A protein surface that mixes exposed hydrocarbon with carboxylates poses a chemical problem: a partner must exclude water from the one while compensating the other for any water it loses. The target here, the toxin component of a bacterial toxin-antitoxin system, presents such a surface across strands, helices and loops, and the binder is a 116-residue nanobody. All structures below are models, and every effect on binding is computed from them rather than measured.

The target sequence is: MKYVDWDETKNKLLKRDRDVCFEDVMIAIDEGGALDLIPHPNQKKYPQQQIIVVNINGYAYLVPFVENNEAMFFKTIIPSRKATKKYLIQKS

The starting nanobody is: QLQLVESGGGLVQAGGSLRLSCTASGSTGLPGWFRQGPGKEREFVAYIFHNVANGRYADSVKGRFTISRDNAKNTLYLQMNSLKSEDTAVYYCAALNHSPGGELVWGKGTRVTVSS

Numbering is sequential along each chain and follows no antibody scheme. Each design mutates the current lead, the best binder so far, which is initially the starting nanobody.

The first design carries H50R, replacing a histidine that rests against target Gly32. With this mutation, the binder is predicted to hold the target more firmly, and it becomes the current lead. Arg50 only grazes target Glu31 and Gly32, so direct contacts do not explain the gain, although a positive charge may suit the acidic end of this helix.

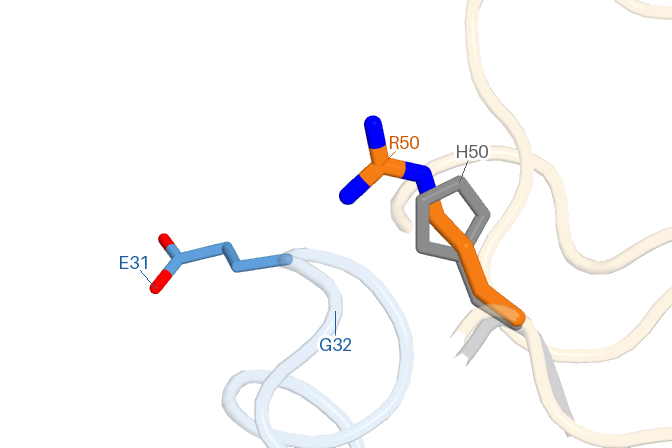
H50R beside target Glu31 and Gly32, with the old side chain in gray, the new one in orange and target residues in blue. Each close-up shows one of several predicted models, with close polar atoms joined by dashes; the text goes by what most predictions agree on, which may be fewer bonds.

The next design combines P31A, N51G and G102R. Binder Pro31 brushes target Tyr3, Asn51 hydrogen-bonds to the backbone of target Gly32, and Gly102 pairs its backbone with that of target Tyr3. With these mutations, the binder likely ranks far above the current lead, and all three are carried forward. The pose shifts: Arg102 pairs its backbone with target Val4, packs against Val4 and Trp6, and forms salt bridges with Asp5 and Glu8. Binder Ala31 and Gly51 make little or no contact, while Phe49 gains target Phe65 and Arg50 bonds to the backbone of target Asp30. Binder Phe44 loses its backbone bond to target Asn69. Charge pairing by Arg102 is a plausible contributor, but this design cannot apportion the credit.

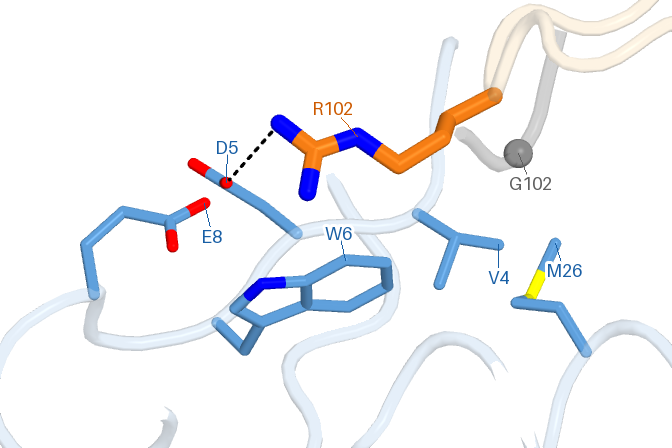
G102R with target Val4, Asp5, Trp6, Glu8 and Met26.

A31S, H98L and E103L are introduced together. Binder Ala31 has no stable partner, His98 lies against target Asp30, and Glu103 skims target Lys2 and Tyr3. Carrying these mutations, the nanobody is probably no different a binder from the current lead, which stays. Ser31 remains unengaged, Leu98 meets target Met26 and Asp30, and Leu103 meets target Met1. The added hydrophobic contact appears to bring no net benefit.

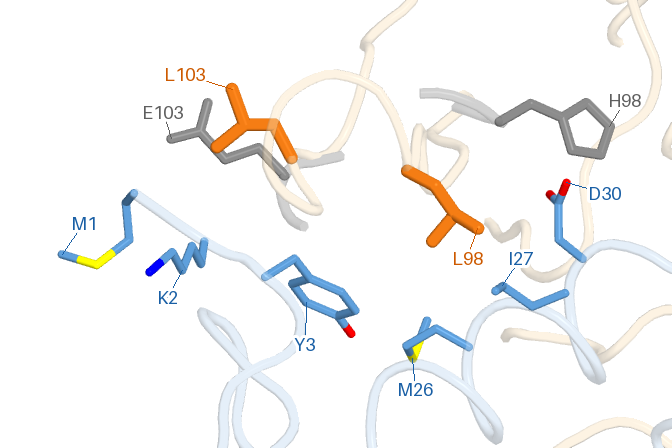
H98L and E103L, with the old binder laid onto the new pose, near target Met1, Lys2, Tyr3, Met26 and Asp30.

V52H replaces a valine seated against target Ala34 and Asp36. The substitution is predicted to reduce affinity sharply and is set aside. His52 makes a backbone hydrogen bond with target Ala34 and reaches Lys91, but binder Phe49 leaves target Phe65, and binder Arg50 and Arg56 lose hydrogen bonds. The larger, more polar ring seems to be accommodated at the expense of its neighbours.

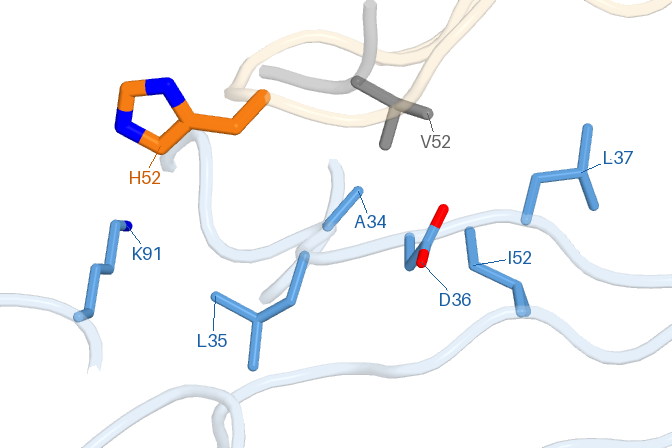
V52H among target Ala34, Leu35, Asp36, Leu37, Ile52 and Lys91.

R56F removes an arginine that hydrogen-bonds to target Gln50 and forms a salt bridge with Glu67. When it is applied, modelled binding should persist essentially unchanged, so the current lead stands. Phe56 packs against target Gln50, which gains a hydrogen bond from binder Tyr47. Either these contacts compensate, or the salt bridge contributes little after the cost of desolvating it.

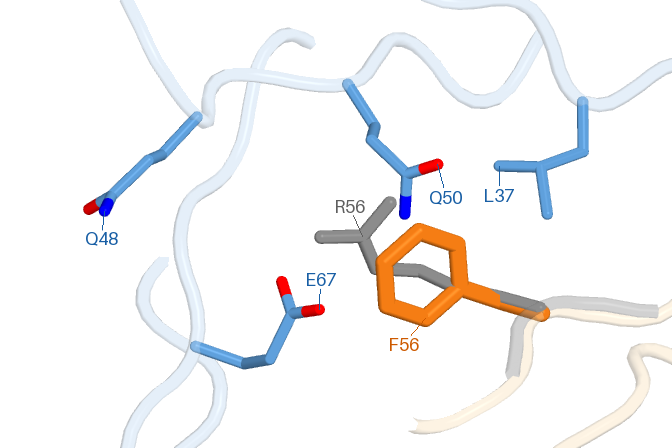
R56F with target Leu37, Gln48, Gln50 and Glu67.

Another design joins G29F, H98R and R102W. Binder Gly29 lightly touches target Ile29 and Asp30, His98 rests on that same aspartate, and Arg102 bridges to target Asp5 and Glu8. With these mutations, the binder is expected to hold the target less firmly, and none is kept. Phe29 packs along the target helix, where Arg98 forms salt bridges with target Asp30 and Glu31. Trp102 contacts target Met26 and moves its backbone pairing from Val4 to Tyr3. Losing the salt bridges of Arg102 may outweigh the gains, though the three effects are not separated.

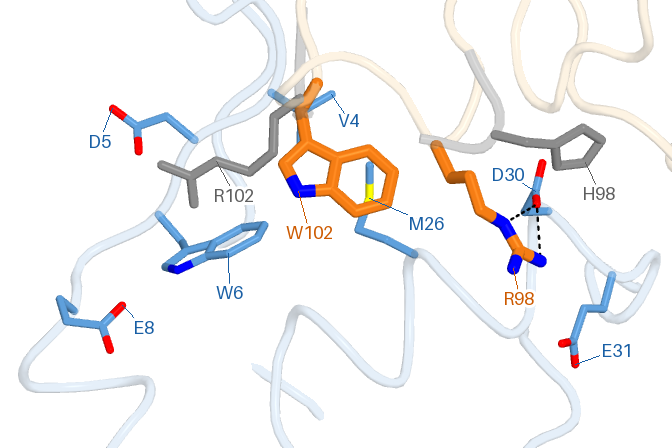
R102W and H98R with target Val4, Asp5, Trp6, Glu8, Met26, Asp30 and Glu31.

H98T alone changes the histidine lying against target Asp30. The resulting binder likely ranks alongside the current lead, which is retained. Thr98 preserves the packing and adds a hydrogen bond to the aspartate. That bond may simply replace one the carboxylate would make with water.

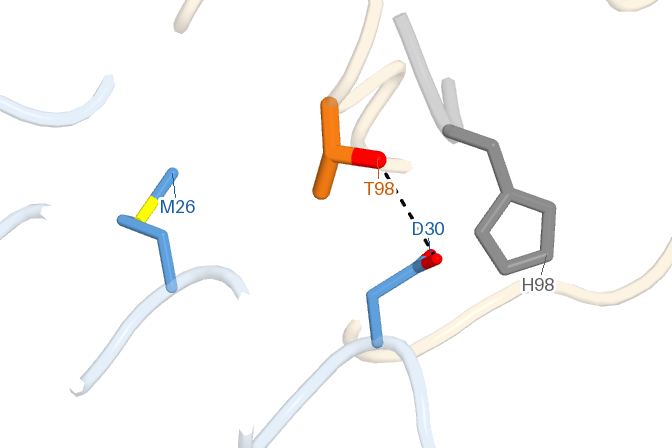
H98T beside target Met26 and Asp30.

N97P alters an asparagine in only marginal contact with target Asp30. Carrying it, the nanobody is predicted to be a stronger binder than the current lead, and takes its place. Pro97 is just as marginal a contact, but binder Ser99 gains a backbone hydrogen bond to target Asp30. Because proline restricts backbone rotation, it may hold this loop in a shape suited to binding.

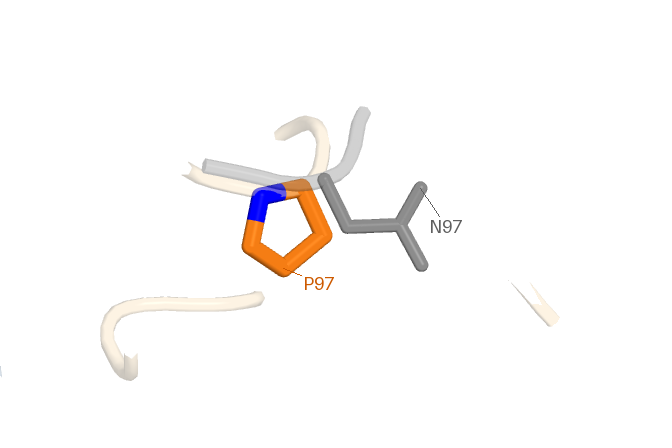
N97P, with no target residue close enough to be drawn.

E103W replaces the glutamate that skims target Lys2 and Tyr3. The substitution is computed to be about neutral with respect to affinity and is not adopted. Trp103 packs against both residues, so the lack of gain suggests that covering more of the target's amino terminus from this position is worth little.

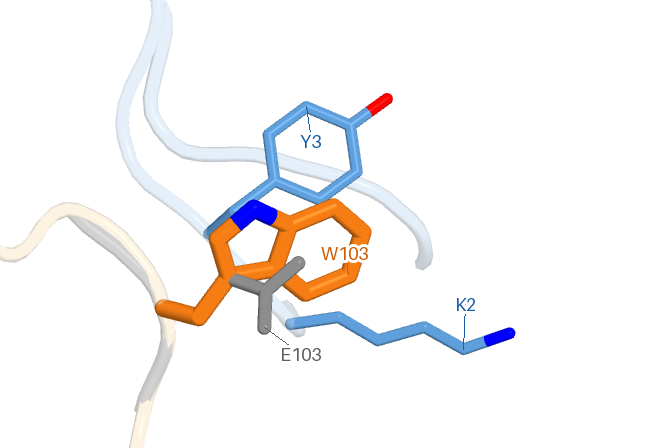
E103W with target Lys2 and Tyr3.

R102Y exchanges the arginine that bonds to the backbone of target Val4, lies on Trp6 and pairs with Asp5 and Glu8. When it is applied, binding is expected to weaken, and the current lead keeps its arginine. Tyr102 preserves the backbone pairing and packs against target Val4, Trp6 and Met26, but the salt bridges disappear, as does the bond from binder Ser99 to target Asp30. Aromatic packing apparently cannot replace charge complementarity here.

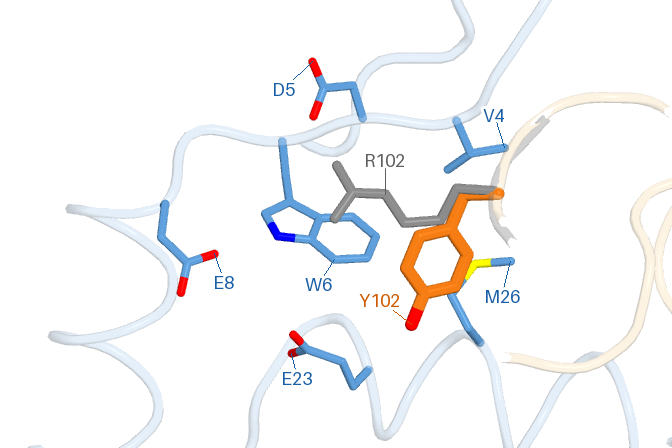
R102Y among target Val4, Asp5, Trp6, Glu8, Glu23 and Met26.

G51V, V52Y and R56T come as a group. Binder Gly51 grazes target Ala34 and Leu35, Val52 sits on target Ala34 and Asp36, and Arg56 engages target Gln50 and Glu67. With these mutations, the binder is predicted to hold the target far less firmly, and the design is dropped. The complex cannot be modelled reliably, so no new contacts can be assigned. Crowding at binder positions 51 and 52 is a reasonable conjecture, given the result for V52H.

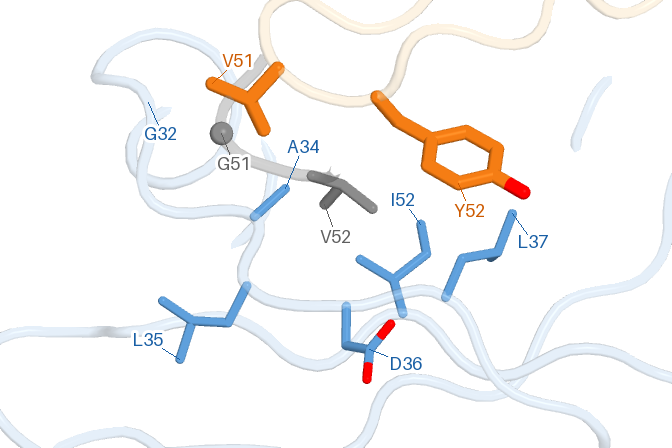
V52Y and G51V with target Gly32, Ala34, Leu35, Asp36, Leu37 and Ile52.

The following design carries R50K, G51P and L96N. Binder Arg50 bonds to the backbone of target Asp30 and rests on Gly32, Gly51 lies just within reach of target Ala34 and Leu35, and Leu96 packs against target Val4 and Met26. This binder likely ranks far below the current lead and is discarded. Its placement on the target is too uncertain to interpret. Proline could forbid a backbone shape open to glycine, and asparagine would put an amide against hydrophobic partners, but no single mutation can be blamed.

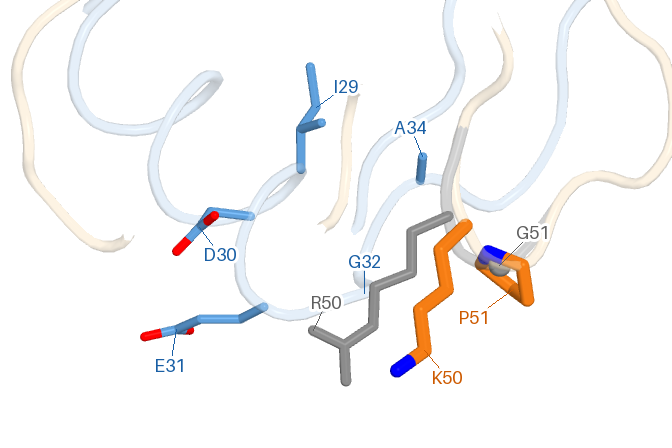
R50K and G51P near target Ile29, Asp30, Glu31, Gly32 and Ala34.

R102F returns to the arginine paired with target Asp5 and Glu8. Carrying it, the nanobody is predicted to be a weaker binder than the current lead, which remains. Phe102 keeps the backbone pairing with target Val4 and contacts Trp6 and Met26, while binder Leu96 loses target Met26 and Ser99 loses its bond to target Asp30. The agreement with tyrosine strengthens the inference that this position benefits from a positive charge.

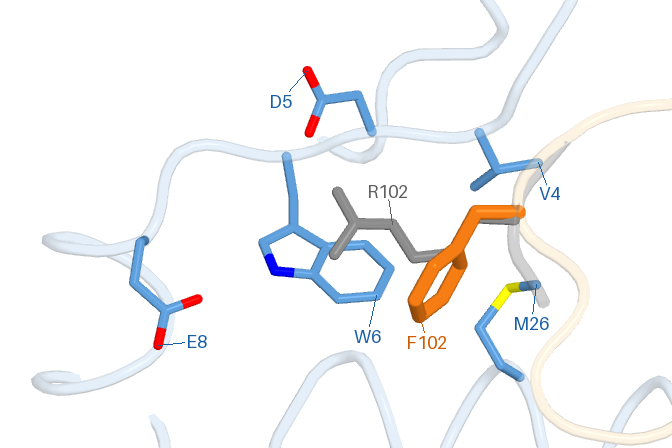
R102F with target Val4, Asp5, Trp6, Glu8 and Met26.

L30E replaces a leucine in contact with target Met72. The substitution is computed to reduce affinity greatly and is not retained. Glu30 lies against target Ile29 instead, and binder Phe34, Arg50 and Leu96 each give up a contact. A carboxylate is probably costly to desolvate among these nonpolar side chains, and the disturbance seems to spread across the interface.

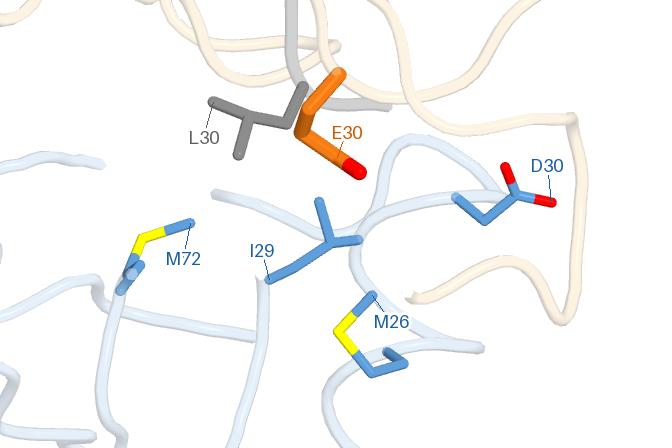
L30E among target Met26, Ile29, Asp30 and Met72.

G29D adds a side chain where the binder's glycine only brushes target Ile29 and Asp30. When it is applied, modelled binding should weaken severely, leaving the current lead in place. Asp29 presses against both residues, bringing its negative charge close to that of target Asp30, while binder Leu96 loses target Val4 and Met26. Repulsion is the likely cause, perhaps compounded by the loss of glycine's small size.

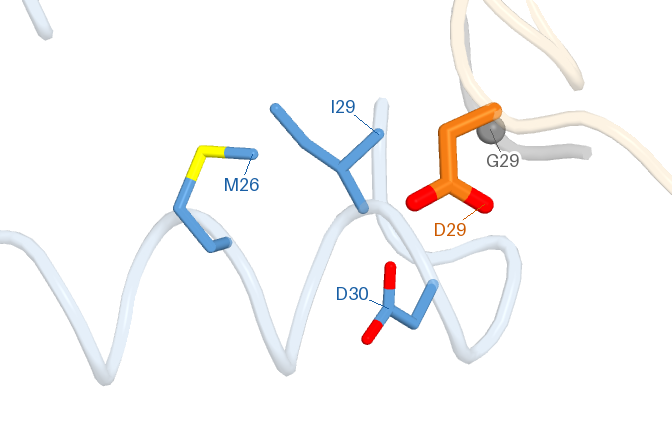
G29D beside target Met26, Ile29 and Asp30.

V52A, R56Y and P100Y are made together. Binder Val52 contacts target Ala34 and Asp36, Arg56 contacts target Gln50 and Glu67, and Pro100 has no consistent partner. With these mutations, the binder is expected to hold the target much less firmly, and they are set aside. Ala52 scarcely reaches target Ala34, Tyr56 lies on target Leu37 and Gln50, and Tyr100 meets target Ile27 and makes a backbone hydrogen bond to Asp30. Binder Phe49 loses target Phe65, as it does with V52H, which casts suspicion on V52A without isolating it.

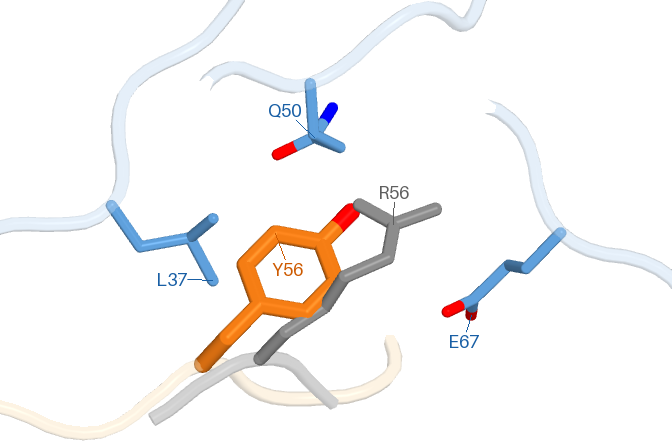
R56Y, as part of the triple mutant, with target Leu37, Gln50 and Glu67.

R56Y by itself replaces the arginine that packs against target Gln50 and forms a salt bridge with Glu67. With it, the binder likely ranks alongside the current lead, which is unchanged. Tyr56 rests on target Gln50, and binder Tyr47 hydrogen-bonds to that glutamine, just as with Phe56. The large loss in the preceding design therefore probably involves V52A, P100Y or both.

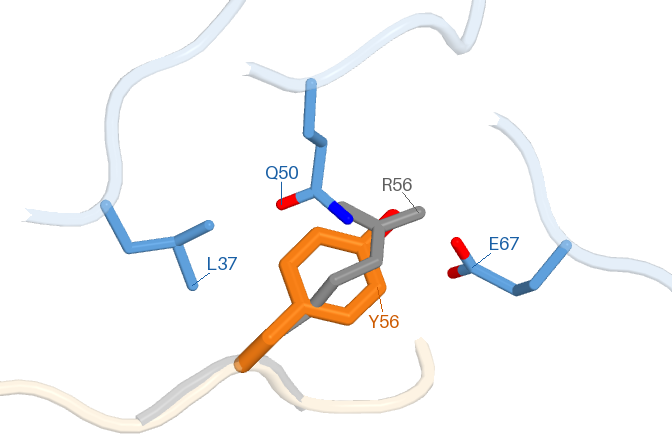
R56Y alone, with target Leu37, Gln50 and Glu67.

The best design overall is the one established by N97P, which also carries P31A, H50R, N51G and G102R. It is predicted to bind far better than the starting nanobody, and its interface is modelled with confidence.

Its sequence is: QLQLVESGGGLVQAGGSLRLSCTASGSTGLAGWFRQGPGKEREFVAYIFRGVANGRYADSVKGRFTISRDNAKNTLYLQMNSLKSEDTAVYYCAALPHSPGRELVWGKGTRVTVSS

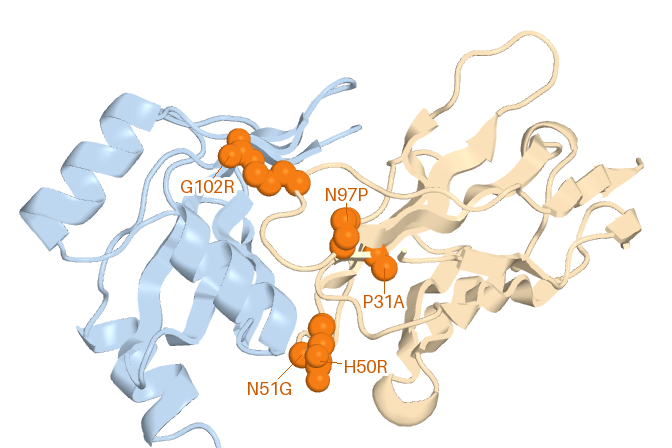
The whole final complex, with the target in pale blue, the binder in pale orange and side chains that differ from the start as orange spheres.

The predictions favor a hydrophobic centre bordered by backbone hydrogen bonds and well-placed positive charge. At the centre, binder Phe49 lies among target Ile29, Leu37, Ile52, Phe65 and Met72, supported by binder Tyr47 and Leu30, while binder Leu96 covers target Val4 and Met26. At the border, binder Arg102 and Leu104 pair with the target's amino-terminal backbone, and arginine at 102, which reaches target Asp5 and Glu8, is preferred to an aromatic ring. Arginine is also favored over histidine at binder position 50, and proline over asparagine at 97. A compact valine appears to suit position 52, beside a glycine at 51 whose own contribution is not isolated.

Binder positions 56, 98 and 103 tolerate the single substitutions examined, but added contacts there bring no predicted gain. The changes the models disfavor are acidic side chains at binder positions 29 and 30, loss of the charge at 102 and, probably, extra bulk around 51 and 52.